Substitutions in a nanobody against a Halobacterium NUDIX protein

The target was a NUDIX domain-containing protein from Halobacterium: MDDYALVLNVDAAVVRGDDYLVVKRSSEEEHAAGTLSFPGRKVDSDALGDAIRETARREDHDEVGVETGVVEYVTGSPFTANESTECLNVVVHCEYESGEPEVREPEEVADVFWLGYDELADHKDVPEQVREYADAVEASR

The starting binder was a nanobody (VHH): DVQLQASGGGSVQAGGSLRLSCVASQNISRFKSTGWYRQVPGSQRERVALIFLERIGYAGSVEGRFTISRDNAKNSIYLQMNNLKPEDSAVYYCRASSDTLYWGQGTQVTVSS

Computed backbone of the complex, before any changes:
């Protein structure tokens, strides 16, 4: 395995005032069912321009129906997906501008809603990595 | 298992200062996130100040008046609270987070007018 090749994923922390946009994973997801996370997707190999920022904005629109403006890098974390795929997760802060959050991928996402940082930071359904990312965003704003 | 011991609370007149301390039972450099939270009865616990790696964030209501700091050699996290107001009265908790979330026992801060 090439130790230098990573699949790039972008998690978009969409923020409106004190609230974060979270997705609840579908019960049909095998390993993460019912957990809360940020909208996220892999960066396509044919992405143009600022690939990280463009991927975040596209995911916000396509997955949850919101438009965002400023996108700022927050942190990056390597992880292994599916027991073998080496990934880098880049977390970005996206400023909410407009749109009503909605589920656009019901096979993967059961619900979409706003959740205040104080609740997210201590929430039983938020995995440790998502809690870490929320703290990282709060320390950057 | 990690224990966090908070201290330094007390009663003070409005405009006064207090310094809170939180001592960890293990090396605090292992925690990416350390901070101070507060809670008044009947309300959610709210973030006051947070250190994530080398970044610091404050609640808007305390910015400019409170200063969080960390001393890795003493395994301690501090909160210097200046120009205290009655609305700062609360139980203050320290928090440390990595793969596991740890809370300290609270220390009461009471600010009288």

The site was a largely helical, acidic surface running roughly from target Tyr117 to Ala139. Target Asp135 met four binder residues: Ser33 through a hydrogen bond, Arg95 through a salt bridge, and Leu50 and Phe52 through packing. Nearby, binder Lys32 paired with target Glu132, while framework Tyr37 and Arg47 engaged target Tyr117. Numbering is sequential along each chain and follows no antibody scheme.

All structures and outcomes here came from computational prediction, and none was measured in an experiment. Each variant was built on, and compared with, the best design at that point, called the parent.

The first variant, R55K+G57S in CDR2, improved predicted binding. Lys55 lay against target Ala139 and Ser140, as the arginine had. Gly57 had only grazed the target, whereas Ser57 hydrogen-bonded to the backbone of Glu138 and rested on Ala139. The new hydroxyl was the likelier source of the gain, although neither substitution was tried alone. Both were carried forward.

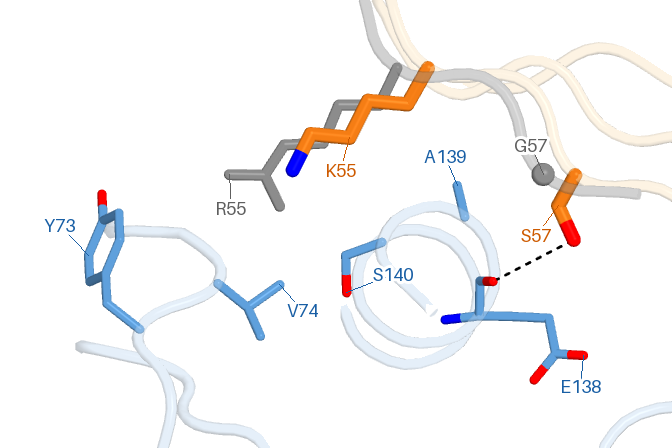
R55K+G57S near target Glu138, Ala139 and Ser140, with old side chains in gray, new ones in orange and target residues in blue. These views use one predicted model apiece and draw its polar contacts as dashes; a bond that most other predictions lack is treated as absent in the text.

With K32E+R95L+S97T, predicted affinity fell sharply. In the parent, Lys32 in CDR1 and Arg95 in CDR3 formed salt bridges to target Glu132 and Asp135, and Ser97 hydrogen-bonded to target Arg131. The variant could not be placed reliably. Removing two positive charges and adding a negative one probably suited this acidic surface poorly.

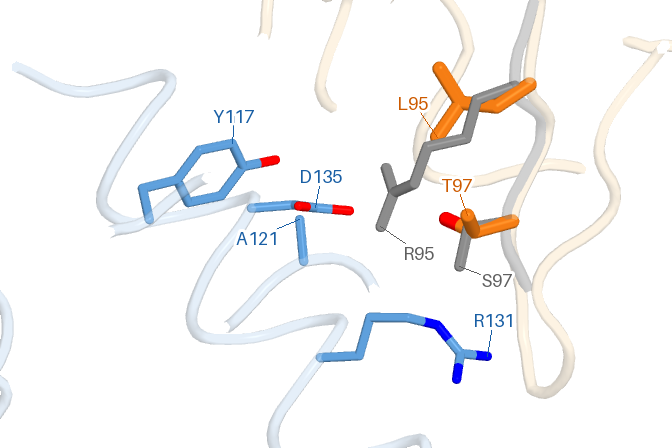
R95L+S97T laid onto the parent's pose, with target Ala121, Arg131 and Asp135.

K32Y+F52Y+T100Y put a tyrosine in each CDR and made the modelled interaction much weaker. It removed the charge facing target Glu132, added a hydroxyl to the ring at 52, and enlarged a residue that had only brushed target Glu128 and Arg131. No dependable pose emerged, so the loss could not be assigned to any one tyrosine.

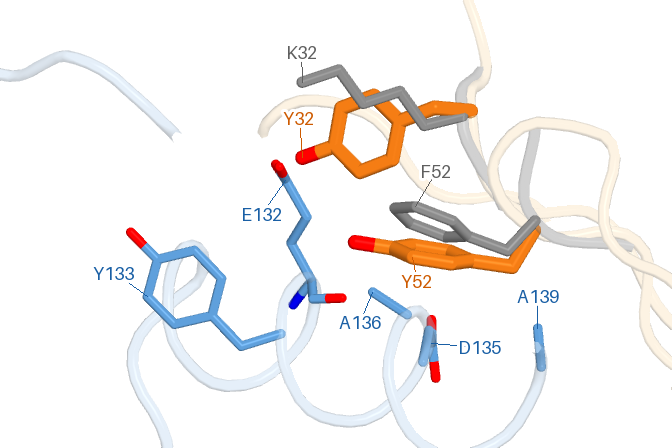
F52Y+K32Y laid onto the parent's pose, beside target Glu132, Asp135 and Ala136.

F52M+S57L, both in CDR2, greatly reduced predicted binding. Phe52 had covered target Glu132, Asp135 and Ala136, and Ser57 had bonded to the target backbone. The new contacts were uncertain, but flexible methionine may have replaced the flat ring poorly, and leucine had no hydroxyl to preserve the bond.

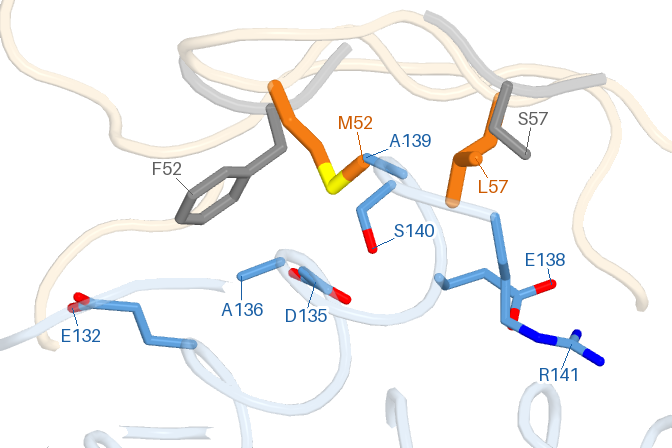
F52M+S57L laid onto the parent's pose, with target Asp135, Ala136, Glu138 and Ala139.

For S33V+T100I, predicted affinity dropped steeply. Val33 in CDR1 still touched target Asp135 but lost the serine's hydrogen bond, and Ile100 in CDR3 stayed as peripheral as the threonine had been. Binder Arg47 and Leu50 also lost their packing against target Glu138, as did Phe52 against Glu132. A plausible cause was a nonpolar group sitting where the Asp135 carboxylate had had a donor.

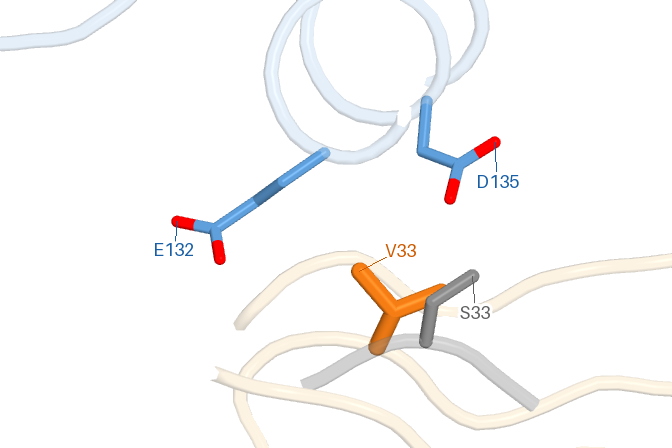
S33V beside target Glu132 and Asp135.

S33N+S57G+D99E left the modelled interaction far weaker, with no trustworthy placement. Glycine removed the hydroxyl that had reached the backbone of target Glu138, and Glu99 kept the negative charge that CDR3 had held close to target Glu128. Asparagine could still donate a hydrogen bond, but may have been too large for serine's place against target Asp135.

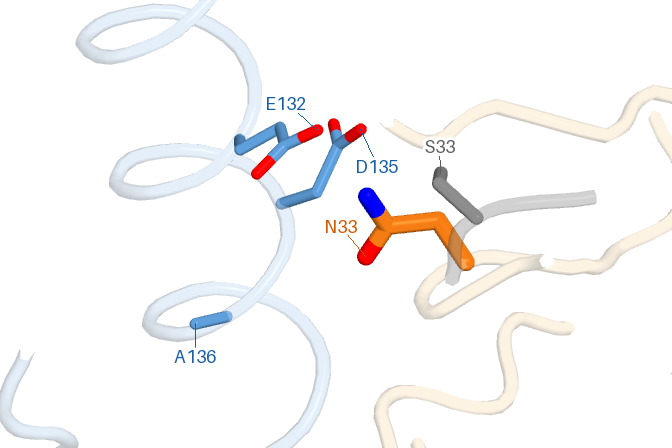
S33N with target Glu132, Asp135 and Ala136.

L50Q+R95A strongly reduced predicted binding. Leu50 in CDR2 had lain across target Asp135, Glu138 and Ala139, while Arg95 had linked Asp135 to the backbone of target Ala121. The variant's pose was unresolved. Alanine would have relieved a like-charge approach to target Arg131, but losing the arginine's bonds and making position 50 polar apparently cost more.

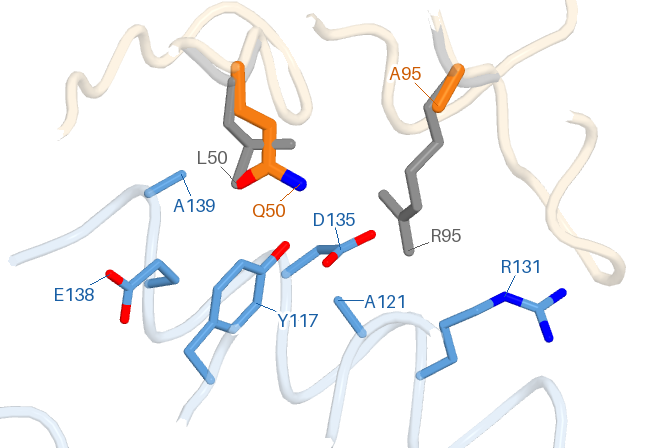
L50Q+R95A laid onto the parent's pose, with target Ala121, Arg131, Asp135 and Glu138.

With R30S+S97F+L101F, predicted affinity rose. In CDR3, Phe97 traded the serine's hydrogen bond to target Arg131 for packing against Glu132. Leu101 had touched target Asp122 and Arg131, whereas Phe101 spanned Glu128, Arg131 and Glu132, and binder Thr100 gained a hydrogen bond to Glu128. The rings probably benefited from the hydrocarbon stems of these long charged side chains. Position 30 made no lasting contact before or after. Despite some packing lost elsewhere, this variant became the parent.

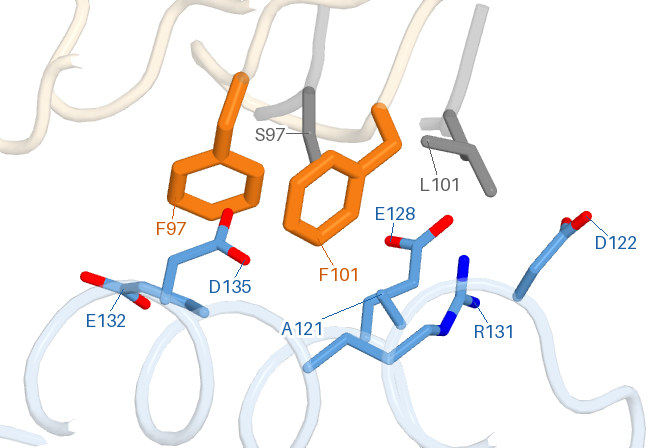
L101F+S97F with target Glu128, Arg131 and Glu132.

F52I+I56R in CDR2 weakened the modelled interaction considerably. The nanobody adopted a different pose, with Ile52 against target Tyr117, Glu138 and Ala139, away from the patch the phenylalanine had covered. Arg56 found no steady partner, where isoleucine had skimmed target Ala139. This suggested that the ring at 52 helped set the binder's orientation.

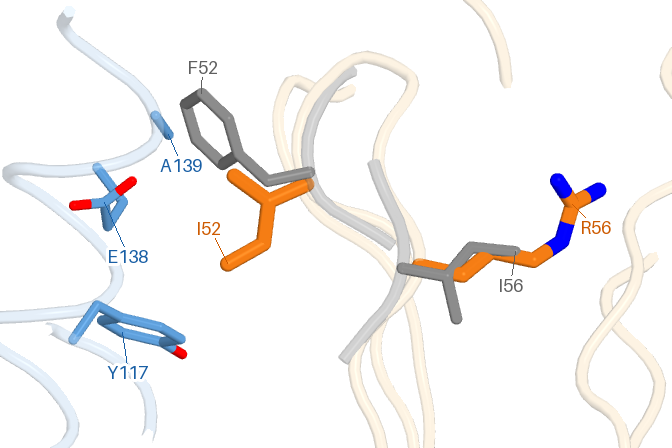
F52I+I56R with the parent laid onto the new pose, near target Tyr117, Glu138 and Ala139.

K32I+T34M+F101L brought a large fall in predicted affinity and no reliable pose. It removed both the lysine paired with target Glu132 and the ring spanning target Glu128, Arg131 and Glu132. Thr34 in CDR1 had made no steady target contact, so any effect of methionine there may have been indirect.

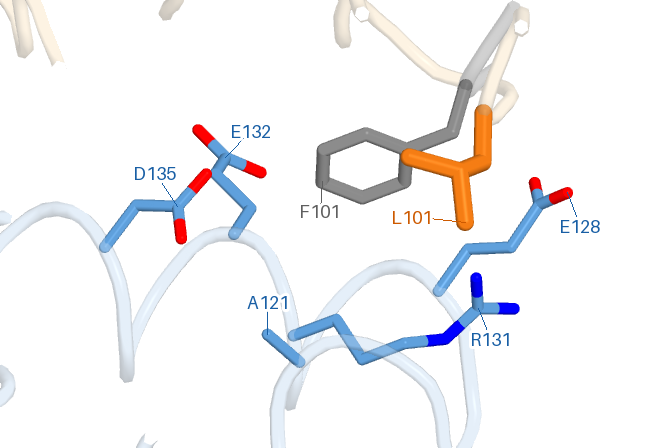
F101L laid onto the parent's pose, with target Glu128, Arg131 and Glu132.

After F52L+K55R+R95K, predicted binding was much reduced, and the binder's position was uncertain. Arg55 had been accommodated in the starting design, which pointed toward the other substitutions. Leucine lacked the aromatic face of Phe52. Lysine kept the charge at 95 but not the branched guanidinium group, which may have been needed to reach both target Asp135 and Ala121.

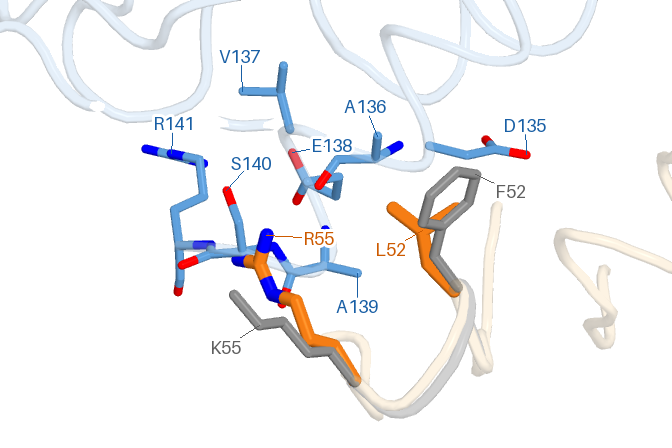
F52L+K55R laid onto the parent's pose, near target Asp135, Ala136, Ala139 and Ser140.

S33A+F101N made the modelled interaction far weaker. Alanine removed the hydroxyl directed at target Asp135, and asparagine put a small polar group in place of the CDR3 ring over target Arg131 and its neighbours. Either loss could have mattered, and there was no credible pose from which to read new contacts.

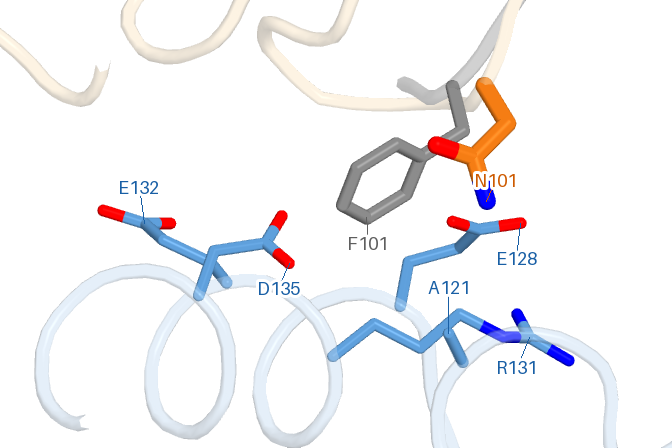
F101N with target Glu128, Arg131 and Glu132.

F52Y+I56K in CDR2 raised predicted affinity. Tyr52 kept the ring's packing against target Glu132, Asp135 and Ala136 and added a hydrogen bond to Glu132. Lys56, like the isoleucine, only grazed target Ala139. The new bond was the visible change, but extra positive charge near an acidic surface may also have helped. Both substitutions passed into the parent.

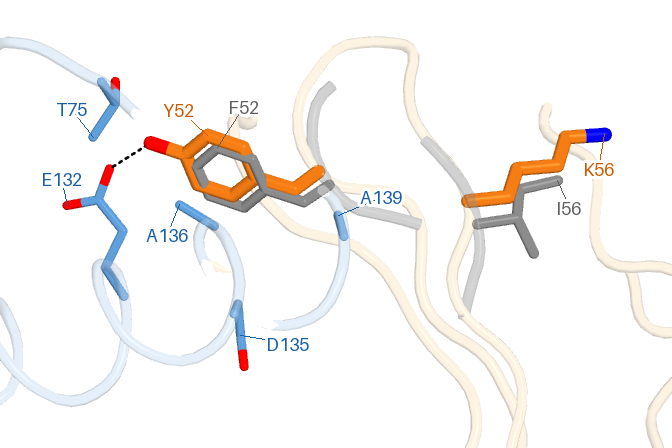
F52Y+I56K with target Glu132, Asp135, Ala136 and Ala139.

With K55M+S57N, predicted binding was sharply reduced. The pose changed, and Met55 lost the lysine's contact with target Ala139. Asn57 merely brushed target Ser140, where serine had bonded to the backbone of Glu138. This edge of CDR2 may have needed the compact serine, the neighbouring positive charge, or both.

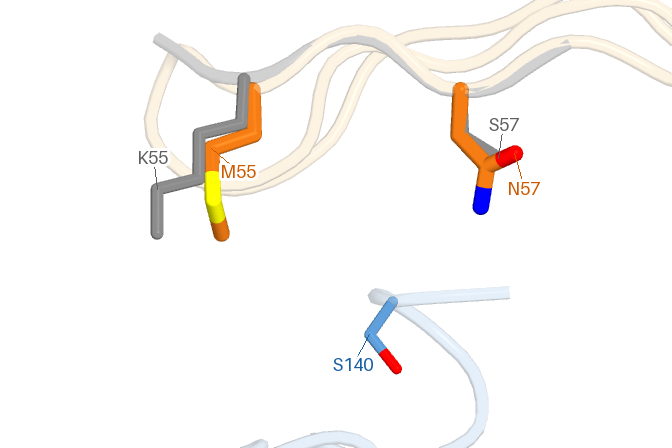
S57N+K55M with the parent laid onto the new pose, beside target Ser140.

K32S+Y52F left predicted binding essentially unchanged, and the parent was retained. Ser32 replaced the salt bridge to target Glu132 with a hydrogen bond. Phe52 kept its packing without the tyrosine's bond, and binder Arg95 lost its bond to target Ala121. Neither the charge at 32 nor the hydroxyl at 52 therefore seemed essential, perhaps because Glu132 still had a polar partner.

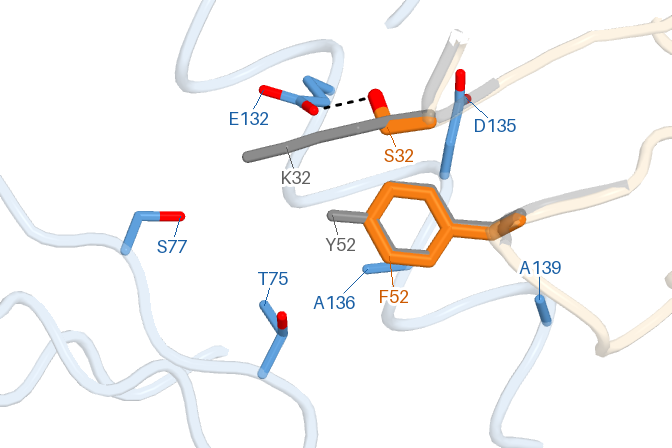
Y52F+K32S with target Glu132, Asp135 and Ala136.

F97S+F101L restored two starting CDR3 residues, and predicted affinity fell a long way. Ser97 made no steady contact, and Leu101 reached only target Arg131. The bond from binder Thr100 to target Glu128 disappeared, as did a salt bridge from framework Arg45 to target Asp122. Because Ser30 stayed in place, this isolated the value of the two phenylalanines as a pair, though not individually.

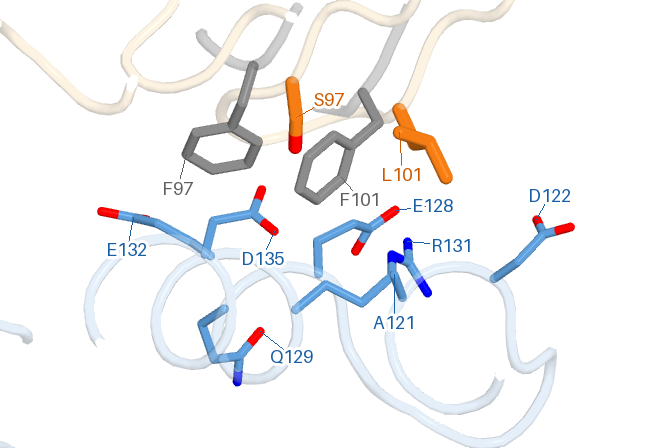
F101L+F97S with target Asp122, Glu128, Arg131 and Glu132.

F97H+T100S+F101E greatly weakened the modelled interaction and gave no settled pose. Both CDR3 phenylalanines gave way to polar residues, and Glu101 would have brought a negative charge near target Glu128 and Glu132. Repulsion and lost packing were likely contributors, while Ser100 could in principle have kept the threonine's hydrogen bond.

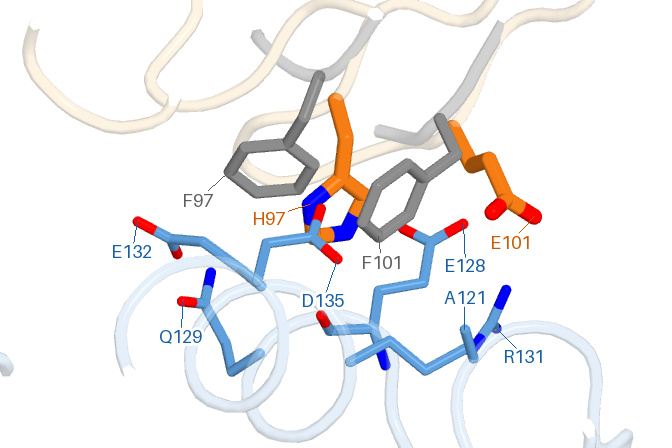
F101E+F97H laid onto the parent's pose, with target Glu128, Arg131 and Glu132.

For S33N+F97H, predicted binding was heavily reduced. The binder shifted, leaving Asn33 scarcely in contact with target Asp135 and His97 without the phenylalanine's packing against Glu132. Binder Lys32 and Arg45 lost their salt bridges, and Arg95 its bond to the target backbone. Keeping a donor at 33 and a ring at 97 was apparently not enough when their size or polarity changed.

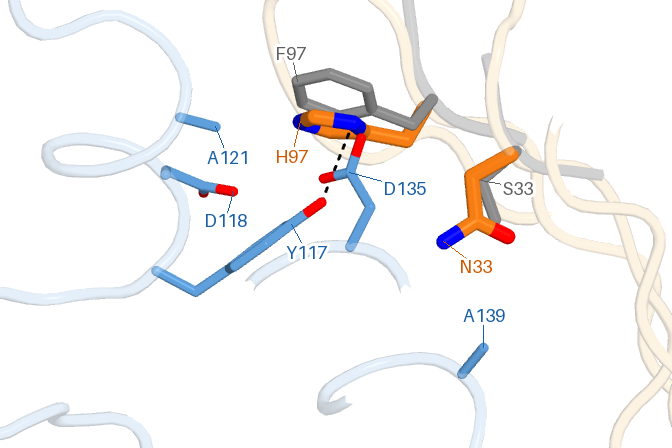
F97H+S33N with the parent laid onto the new pose, near target Tyr117, Ala121 and Asp135.

The best design overall carried R30S+F52Y+R55K+I56K+G57S+S97F+L101F. Its interface was modelled with confidence, and its predicted binding was greatly improved over the start.

Its sequence was: DVQLQASGGGSVQAGGSLRLSCVASQNISSFKSTGWYRQVPGSQRERVALIYLEKKSYAGSVEGRFTISRDNAKNSIYLQMNNLKPEDSAVYYCRAFSDTFYWGQGTQVTVSS

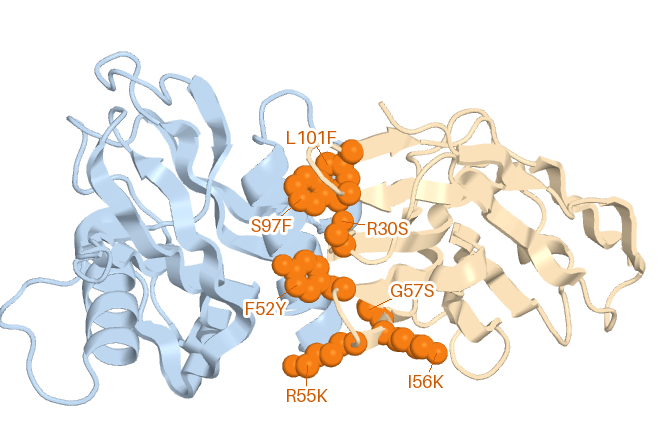
The whole final complex, with the target in pale blue, the binder in pale orange and side chains that differ from the start as orange spheres.

Taken together, the predictions favored a binder that gave this target's acidic residues polar partners and covered its helical surface with aromatic rings. Around target Asp135, that meant a small hydroxyl at binder position 33, arginine at 95, leucine at 50, and phenylalanine or tyrosine at 52. The best-supported gain was the pair of phenylalanines at 97 and 101 over target Glu128, Arg131 and Glu132, with Thr100 bonding alongside. Serine at 57 suited the backbone of target Glu138, next to Lys55 on Ala139, and either lysine or serine at 32 could partner Glu132. Framework Tyr37, Arg45 and Arg47 added polar contacts but were never varied.

The predictions disfavored variants that placed acidic residues at 32 or 101, removed the ring at 52, put smaller or polar residues at 97 and 101, or replaced Ser33, Ser57 or Arg95, even with similar side chains. Since every variant combined substitutions, these preferences for single positions remained inferences.